# Exploring a nanobody's interface with ApaG

The target is Protein ApaG: MATQITDGVKVSVETVYQPEYSNPENEHFMFAYRITIENLGDYSVQLLRRHWHIFDSNGTHREVEGEGVVGQQPIIEPGEQHEYVSGCNLKSDMGTMGGTYQMLREFDGSLFEVNIPKFDLIAPHRLN

The starting nanobody, numbered sequentially along its chain, is: QVQLQESGGGLVQPGGSLRLSCAASGFTFRTASMSWVRQAPGEGREWVSVIWPNSDFTYYVDSVKGRFTIARDNVKNTLYLLMDSLKSDDTAVYYCAKAKDTSDPWNPEYWGQGTQVTVSS

The predicted pose of the binder on its target:
């Protein structure tokens, strides 16, 4: 689990390799990740956009950017959290993900970026 | 040329069932992340379900969990949505969508023309 706090917003990430949804012989390695976004600050924030950097150990780097997460732009009140699960497909058994969220502060309408901690995507057999 | 063609919509009573199909061509279907997205009149788009490539790894919006099932047939290049226990709130146009990046199904690059599902008593 990786955790990072930016301007009172805590982002935590857990990852799980999905062996039953992977096919190593066809270079298909599936990972699920669960993200928890907690508002430790005093003001409501709204998640507007996501920006991911995905590194596959075969040397490729991909960037993914779009509105919201899982089709939503949640408003997170002080002391509350939002949790979601999504997936990432790699062509190798090892890589990393990291990035940012663009957030809106409700009280003044300002935009700010929240860091998503860099986390590893590693199939368990690779660790041995 | 990418084509996505939905079928199987129609008029059904509450509690009824439908199976939507999406015939896909012009890309490697088995390696694509695919989704069903619906839109009711005057409302925004809602991701109903997502299926990642080569797997049964799936997502469902809470309002359809336990009632809808997404499936893919990589031999026939067809995406399905099995809809049970239909409610009036499920009335919408249902679109088949293909993701731009397989790790981000929330950014479709291609959409079908849609199929109407109407649930009324």
């Amino acid at each position: 689990m990786a955790t990072q706090i930016t301007d009172g917003v805590k982002v935590s990430v857990e990852t799980v390799y999905q062996p039953e949804y992977s096919n190593p012989e066809n270079e298909h390695f599936m990972f699920a990740y669960r993200i928890t976004i907690e508002n430790l600050g005093d003001y409501s924030v709204q998640l507007l956009r996501r920006h991911w950097h995905i590194f596959d150990s075969n040397g490729t780097h991909r960037e993914v950017e779009g509105e919201g997460v899982v089709g939503q732009q949640p408003i997170i009140e002080p002391g509350e959290q939002h949790e979601y699960v999504s997936g990432c497909n790699l062509k190798s058994d090892m890589g990393t993900m990291g990035g940012t969220y663009q957030m809106l502060r409700e009280f003044d309408g300002s935009l700010f970026e929240v860091n998503i901690p860099k986390f590893d995507l590693i199939a368990p057999h690779r660790l041995n | 040329q990418v084509q996505l063609q939905e079928s199987g919509g129609g008029l059904v009573q509450p509690g009824g069932s439908l199976r939507l199909s999406c015939a896909a061509s012009g890309f490697t279907f088995r390696t694509a992340s695919m989704s069903w997205v619906r839109q009711a009149p005057g409302e925004g788009r809602e991701w109903v379900s997502v299926i990642w490539p080569n797997s049964d790894f799936t997502y469902y919006v809470d309002s359809v969990k336990g009632r809808f099932t997404i499936a893919r047939d990589n031999v026939k290049n067809t995406l399905y949505l099995l809809m049970d226990s239909l409610k009036s709130d499920d009335t919408a146009v249902y679109y088949c969508a293909k993701a731009k990046d397989t790790s981000d199904p929330w950014n479709p690059e291609y959409w079908g023309q849609g199929t109407q599902v109407t649930v009324s008593s």

All structures and effects on binding described here are computed predictions, not laboratory measurements.

## Trial 1

The binder receives serine in place of Phe57, leucine in place of Tyr59 and tyrosine in place of Asp104. In the starting design, our first parent, Phe57 lies against target Tyr21, Met30, Ala32, Ser86 and Gly87, and Tyr59 against target Val70. Asp104 touches target Val64 and forms a salt bridge with target Arg50.

The combination is a large predicted loss for binding, so the parent stays. The variant has no reliable modelled placement. Losing aromatic packing and a charge pair could explain this, but no single replacement can be blamed.

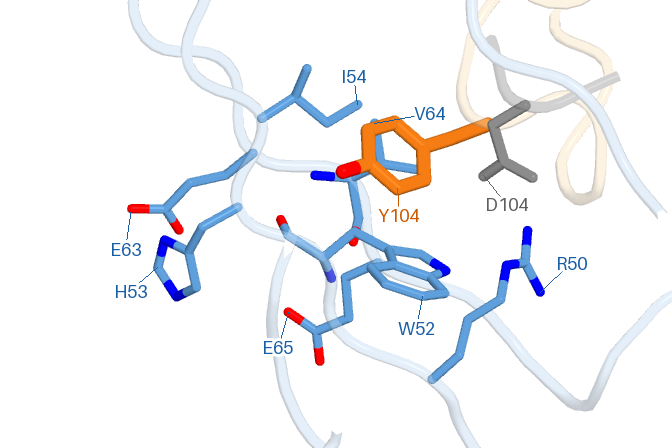
Tyrosine (orange) in place of binder Asp104 (gray), overlaid on the parent's pose, with target residues including Arg50 and Val64 in blue. Here and below, any dashes link polar atoms that lie close in one sampled model; a bond that most other predictions lack is treated as absent in the text.

## Trial 2

Arginine goes in place of Tyr59, whose ring, in the binder's CDR2 loop, rests on target Val70.

This replacement is predicted to make the binder bind far worse, and it is dropped. No dependable arrangement of the complex emerges. Valine offers a nonpolar surface, which probably suits an aromatic ring better than a flexible, charged side chain.

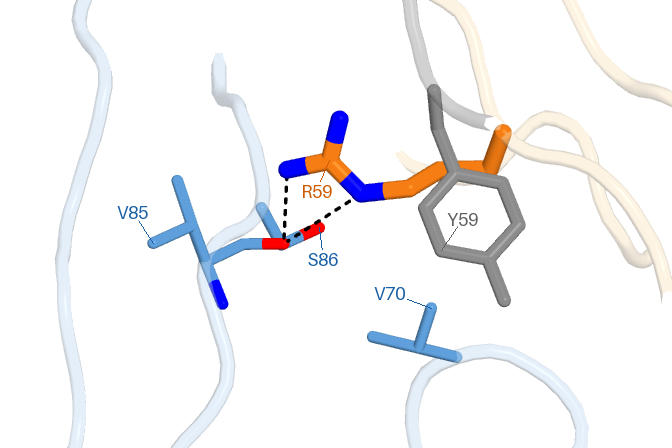
Arginine in place of binder Tyr59, with target Val70, Val85 and Ser86.

## Trial 3

This trial puts leucine in place of Phe57, valine in place of Tyr59 and arginine in place of Trp106. Binder Phe57 covers the patch around target Met30, while Tyr59 and the CDR3 residue Trp106 both lean on target Val70.

Should the binder carry all three, its affinity is expected to fall sharply, so the parent stands. The new contacts cannot be assigned. Each replacement removes an aromatic side chain, suggesting that broad rings matter here, although their separate contributions are unresolved.

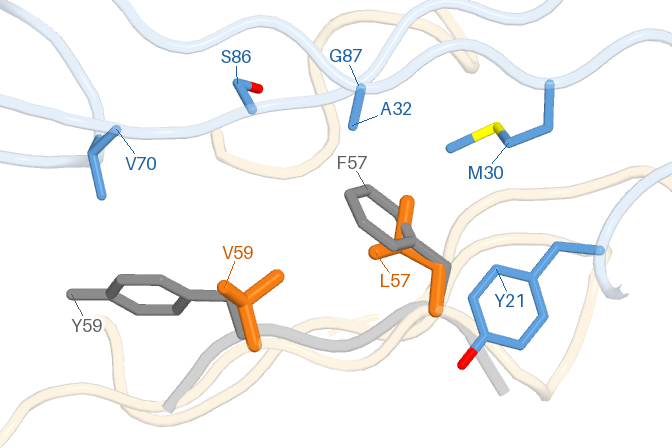
Leucine in place of binder Phe57 and valine in place of Tyr59, overlaid on the parent's pose near target Tyr21, Met30 and Val70.

## Trial 4

The binder takes phenylalanine in place of Tyr59, tyrosine in place of Ser103 and serine in place of Asp104. Tyr59 meets target Val70, and Asp104 pairs with target Arg50. Ser103 touches target Cys88 and hydrogen-bonds to target Arg62 and the backbone of target Asn89.

In the computation, this set is predicted to weaken binding, and it is not kept. The variant's position on the target is uncertain. Phenylalanine preserves the ring at position 59, so disrupted polar contacts in CDR3 are a plausible, unproven cause.

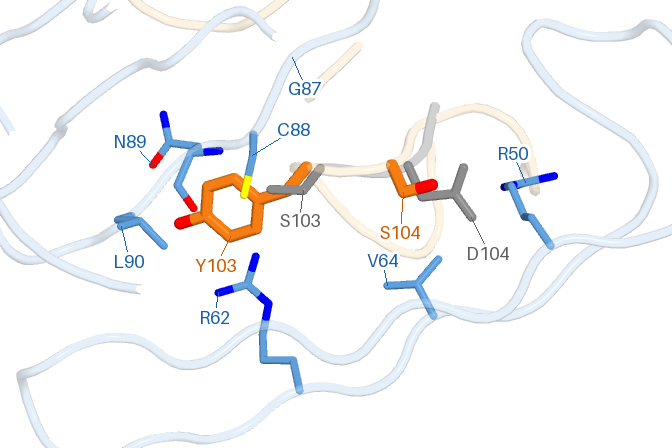
Tyrosine in place of binder Ser103 and serine in place of Asp104, overlaid on the parent's pose near target Arg50, Arg62 and Asn89.

## Trial 5

The replacements are tryptophan in place of Pro53, leucine in place of Phe57 and glutamate in place of Asp104. Binder Pro53 only grazes target Asn89, Phe57 covers the target's Met30 patch, and Asp104 bridges to target Arg50.

In this variant, the binder's modelled hold on the target is much weaker, and the parent remains. No trustworthy contacts are available. Tryptophan may crowd the loop, leucine may cover too little surface, or glutamate may carry the same charge too far out.

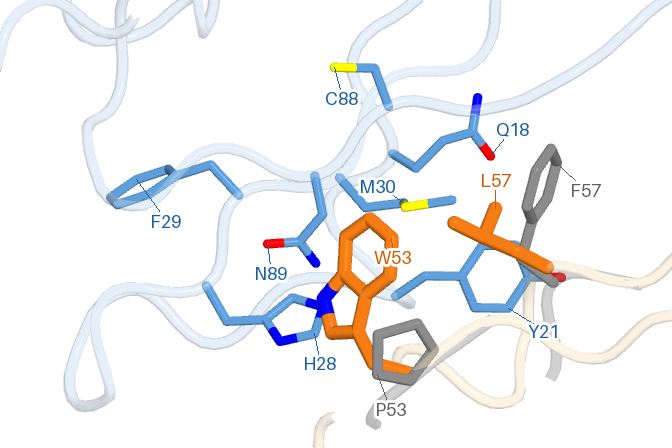
Tryptophan in place of binder Pro53 and leucine in place of Phe57, overlaid on the parent's pose near target Tyr21, His28, Met30 and Asn89.

## Trial 6

Serine goes in place of Arg30, a binder CDR1 residue with no consistent target contact.

If this replacement is made, binding is predicted to be better, and the variant becomes the parent. Ser30 makes no lasting contact either, while binder Asn54 loses its hydrogen bond to target His28. The contacts do not explain the gain.

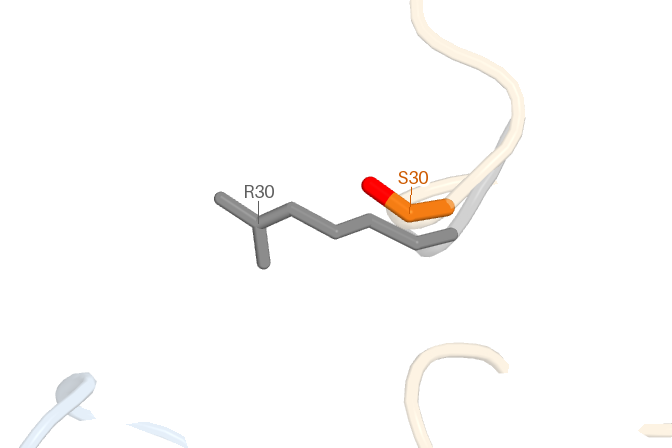
Serine in place of binder Arg30, with no target residue near enough to draw.

## Trial 7

The binder receives alanine in place of Pro53, alanine in place of Asp56 and proline in place of Thr102. In the current parent, the Pro53 backbone hydrogen-bonds to target His28, Asp56 rests on target Tyr21, and Thr102 brushes target Asn89.

Together these are a predicted gain for binding, and all three pass into the new parent. Ala56 still meets target Tyr21, while Ala53 and Pro102 only skim target Asn89. Binder Ser55 trades packing against Tyr21 for a hydrogen bond to its backbone. Binder Asp101 loses its salt bridge with target Arg62, and Ser103 its contact with target Cys88. Because proline restricts the backbone, removing one and adding another may improve how the loops fit, but this trial isolates neither change.

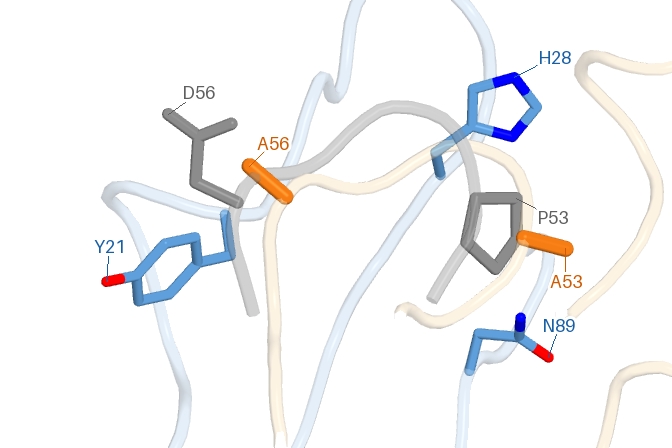
Alanines in place of binder Pro53 and Asp56, with target Tyr21, His28 and Asn89.

## Trial 8

Tryptophan goes in place of binder Phe57, which now touches target Gln18, Tyr21, Met30, Ala32 and Gly87.

The prediction is that this makes the binder bind far worse, so phenylalanine stays. Trp57 covers much the same patch, exchanging target Gln18 for Ser86. Meanwhile, binder Trp52 loses both its packing against Ser86 and its hydrogen bond to the backbone of target Gly87. The larger ring probably intrudes on its neighbour, a reminder to look beyond the replaced residue.

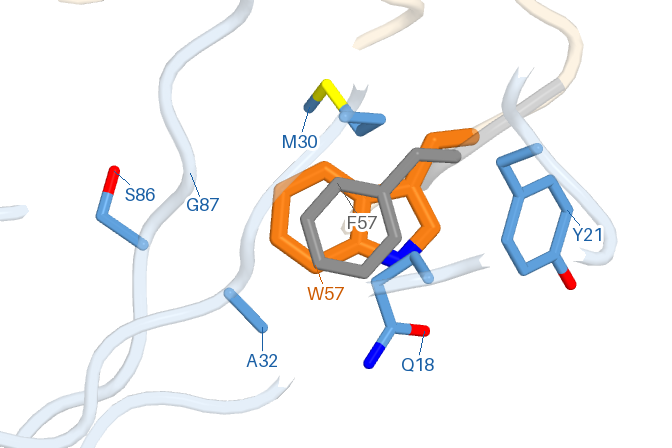
Tryptophan in place of binder Phe57, with target Gln18, Tyr21, Met30, Ala32, Ser86 and Gly87.

## Trial 9

Isoleucine goes in place of binder Trp52, which lies across target Met30, Ser86 and Gly87 and hydrogen-bonds to the Gly87 backbone.

Should the binder carry isoleucine here, its predicted affinity drops steeply, so the parent is retained. The model finds no convincing placement. Glycine leaves the target strand accessible to a flat ring, and branched isoleucine probably fits it poorly. Its side chain also cannot donate a hydrogen bond.

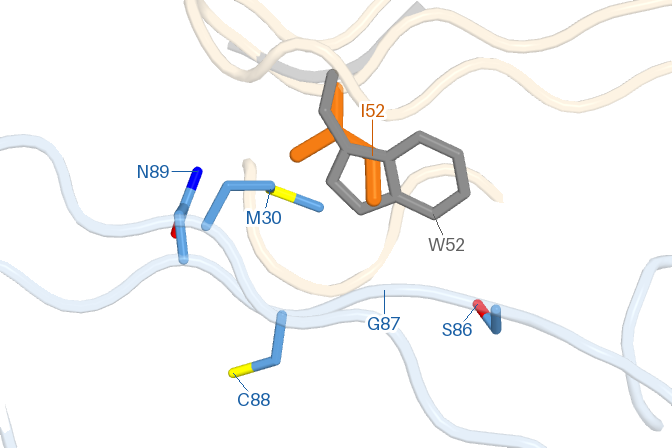
Isoleucine in place of binder Trp52, overlaid on the parent's pose near target Met30, Ser86 and Gly87.

## Trial 10

Histidine goes in place of binder Asp104, which pairs with target Arg50 and touches target Val64.

The computation predicts greatly weakened binding, and aspartate is kept. The variant's contacts are unresolved. Histidine is bulkier and lacks the negative charge, so losing the salt bridge is a likely cause.

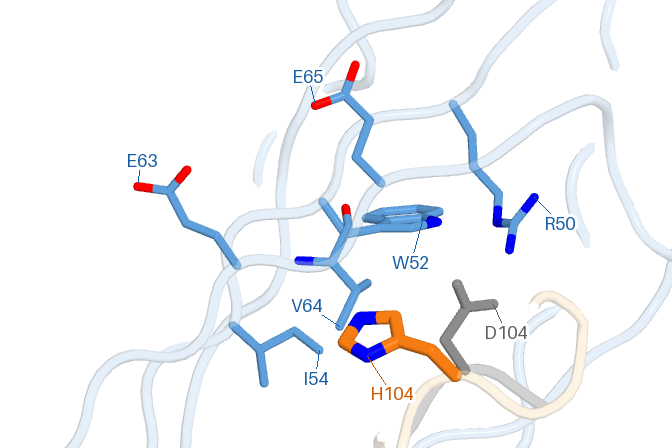
Histidine in place of binder Asp104, overlaid on the parent's pose near target Arg50, Val64 and Glu65.

## Trial 11

The binder takes serine in place of Asn54, threonine in place of Phe57 and aspartate in place of Asn107. Asn54 touches target His28, Phe57 covers the target's Met30 patch, and Asn107 hydrogen-bonds to the backbone of target Glu65.

In this variant, the predicted hold on the target is far weaker, and the parent stays. No clear binding arrangement appears. Threonine may leave the patch underfilled, and aspartate cannot donate a side-chain hydrogen bond as asparagine can, but the effects cannot be separated.

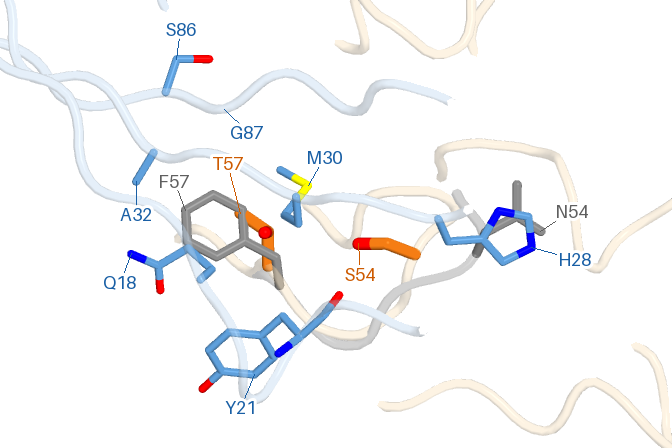
Serine in place of binder Asn54 and threonine in place of Phe57, overlaid on the parent's pose near target Tyr21, His28 and Met30.

## Trial 12

Serine goes in place of binder Trp106, which rests on target Val70 and, in this parent, hydrogen-bonds to target Ser86.

If this replacement is made, binding is expected to be much poorer, so it is discarded. Where the variant sits is unclear. Serine is probably too short to cover Val70 or reach Ser86.

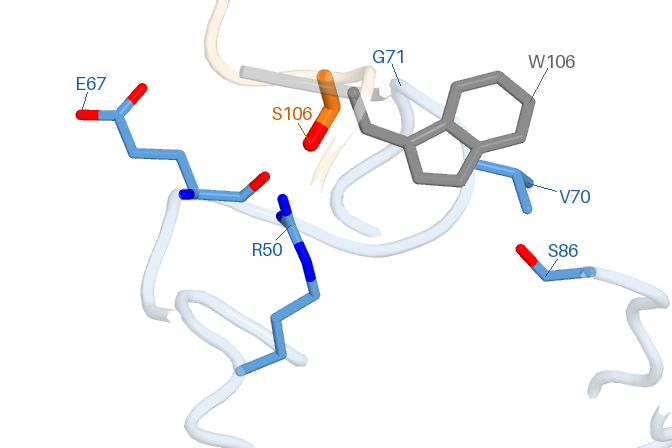
Serine in place of binder Trp106, overlaid on the parent's pose near target Val70, Gly71 and Ser86.

## Trial 13

Aspartate goes in place of binder Ala56, restoring the starting residue at a position that touches target Tyr21.

The replacement is predicted to be roughly binding-neutral, and the parent keeps alanine. Asp56 rests on Tyr21 too. This suggests that the gain in trial 7 owes more to position 53, position 102 or both.

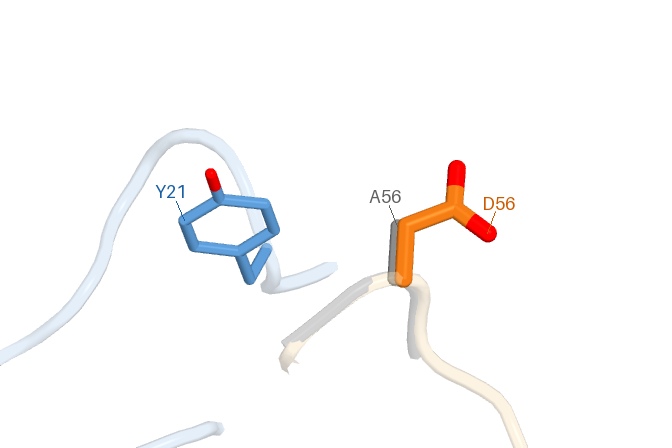
Aspartate in place of binder Ala56, beside target Tyr21.

## Trial 14

Valine goes in place of Phe29, a binder CDR1 residue without a persistent target contact.

This is predicted to make the binder bind better, and the variant becomes the parent. Val29 likewise has no regular partner on the target, so the contacts offer no explanation. An indirect effect on loop shape is possible.

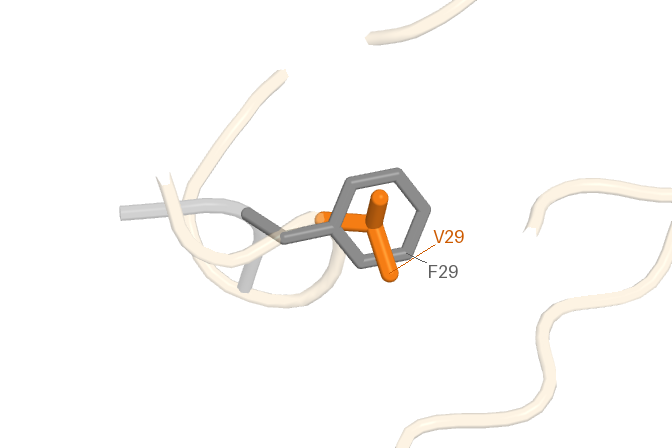
Valine in place of binder Phe29, with no target residue near enough to draw.

## Trial 15

Methionine goes in place of binder Ala56, which lies against target Tyr21.

Should the binder carry methionine, its affinity is expected to hold about steady, and the parent is unchanged. Met56 touches Tyr21, and binder Ser103 gains a hydrogen bond to target Asn89 without evident benefit. Since alanine, aspartate and methionine fare alike, this contact probably depends little on side-chain size or charge.

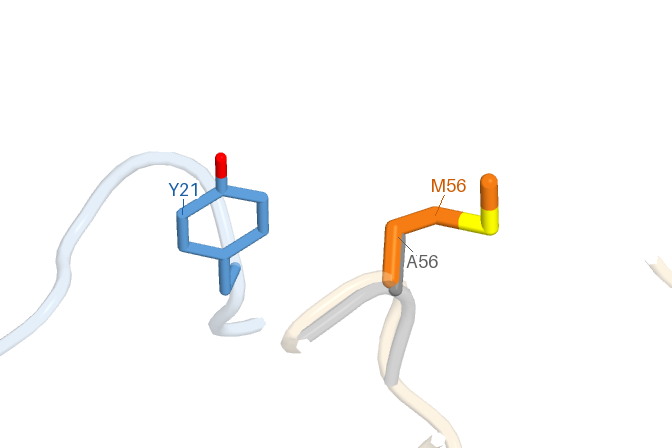
Methionine in place of binder Ala56, beside target Tyr21.

## What ApaG wants from a binder

The best design, from trial 14, is: QVQLQESGGGLVQPGGSLRLSCAASGFTVSTASMSWVRQAPGEGREWVSVIWANSAFTYYVDSVKGRFTIARDNVKNTLYLLMDSLKSDDTAVYYCAKAKDPSDPWNPEYWGQGTQVTVSS

It carries valine in place of Phe29, serine in place of Arg30, alanines in place of Pro53 and Asp56, and proline in place of Thr102. It is predicted to bind far better than the start, with a confidently modelled interface.

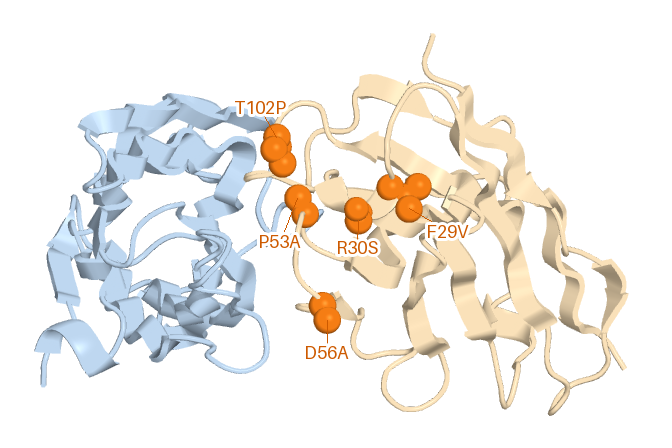
The final complex, with the target pale blue, the binder pale orange and side chains that differ from the start as orange spheres.

The predictions favor a binder that keeps its aromatic core: Trp52 over target Met30, Ser86 and Gly87, Phe57 against target Tyr21, Met30 and Ala32, and Tyr59 and Trp106 on the loop residue Val70. They also favor a short, acidic side chain, Asp104, opposite target Arg50. Binder Ser103 and Asn107 supply hydrogen bonds to target Arg62 and the Glu65 backbone, though neither is tested alone.

The models argue against enlarging binder Phe57, shrinking Trp52 or Trp106, or placing arginine at 59 or histidine at 104. Smaller residues at 57 also accompany predicted losses, though only in combinations. Position 56 is tolerant. The predicted gains come from outside the core, through smaller side chains at binder positions 29 and 30 and the combined replacements that include Ala53 and Pro102.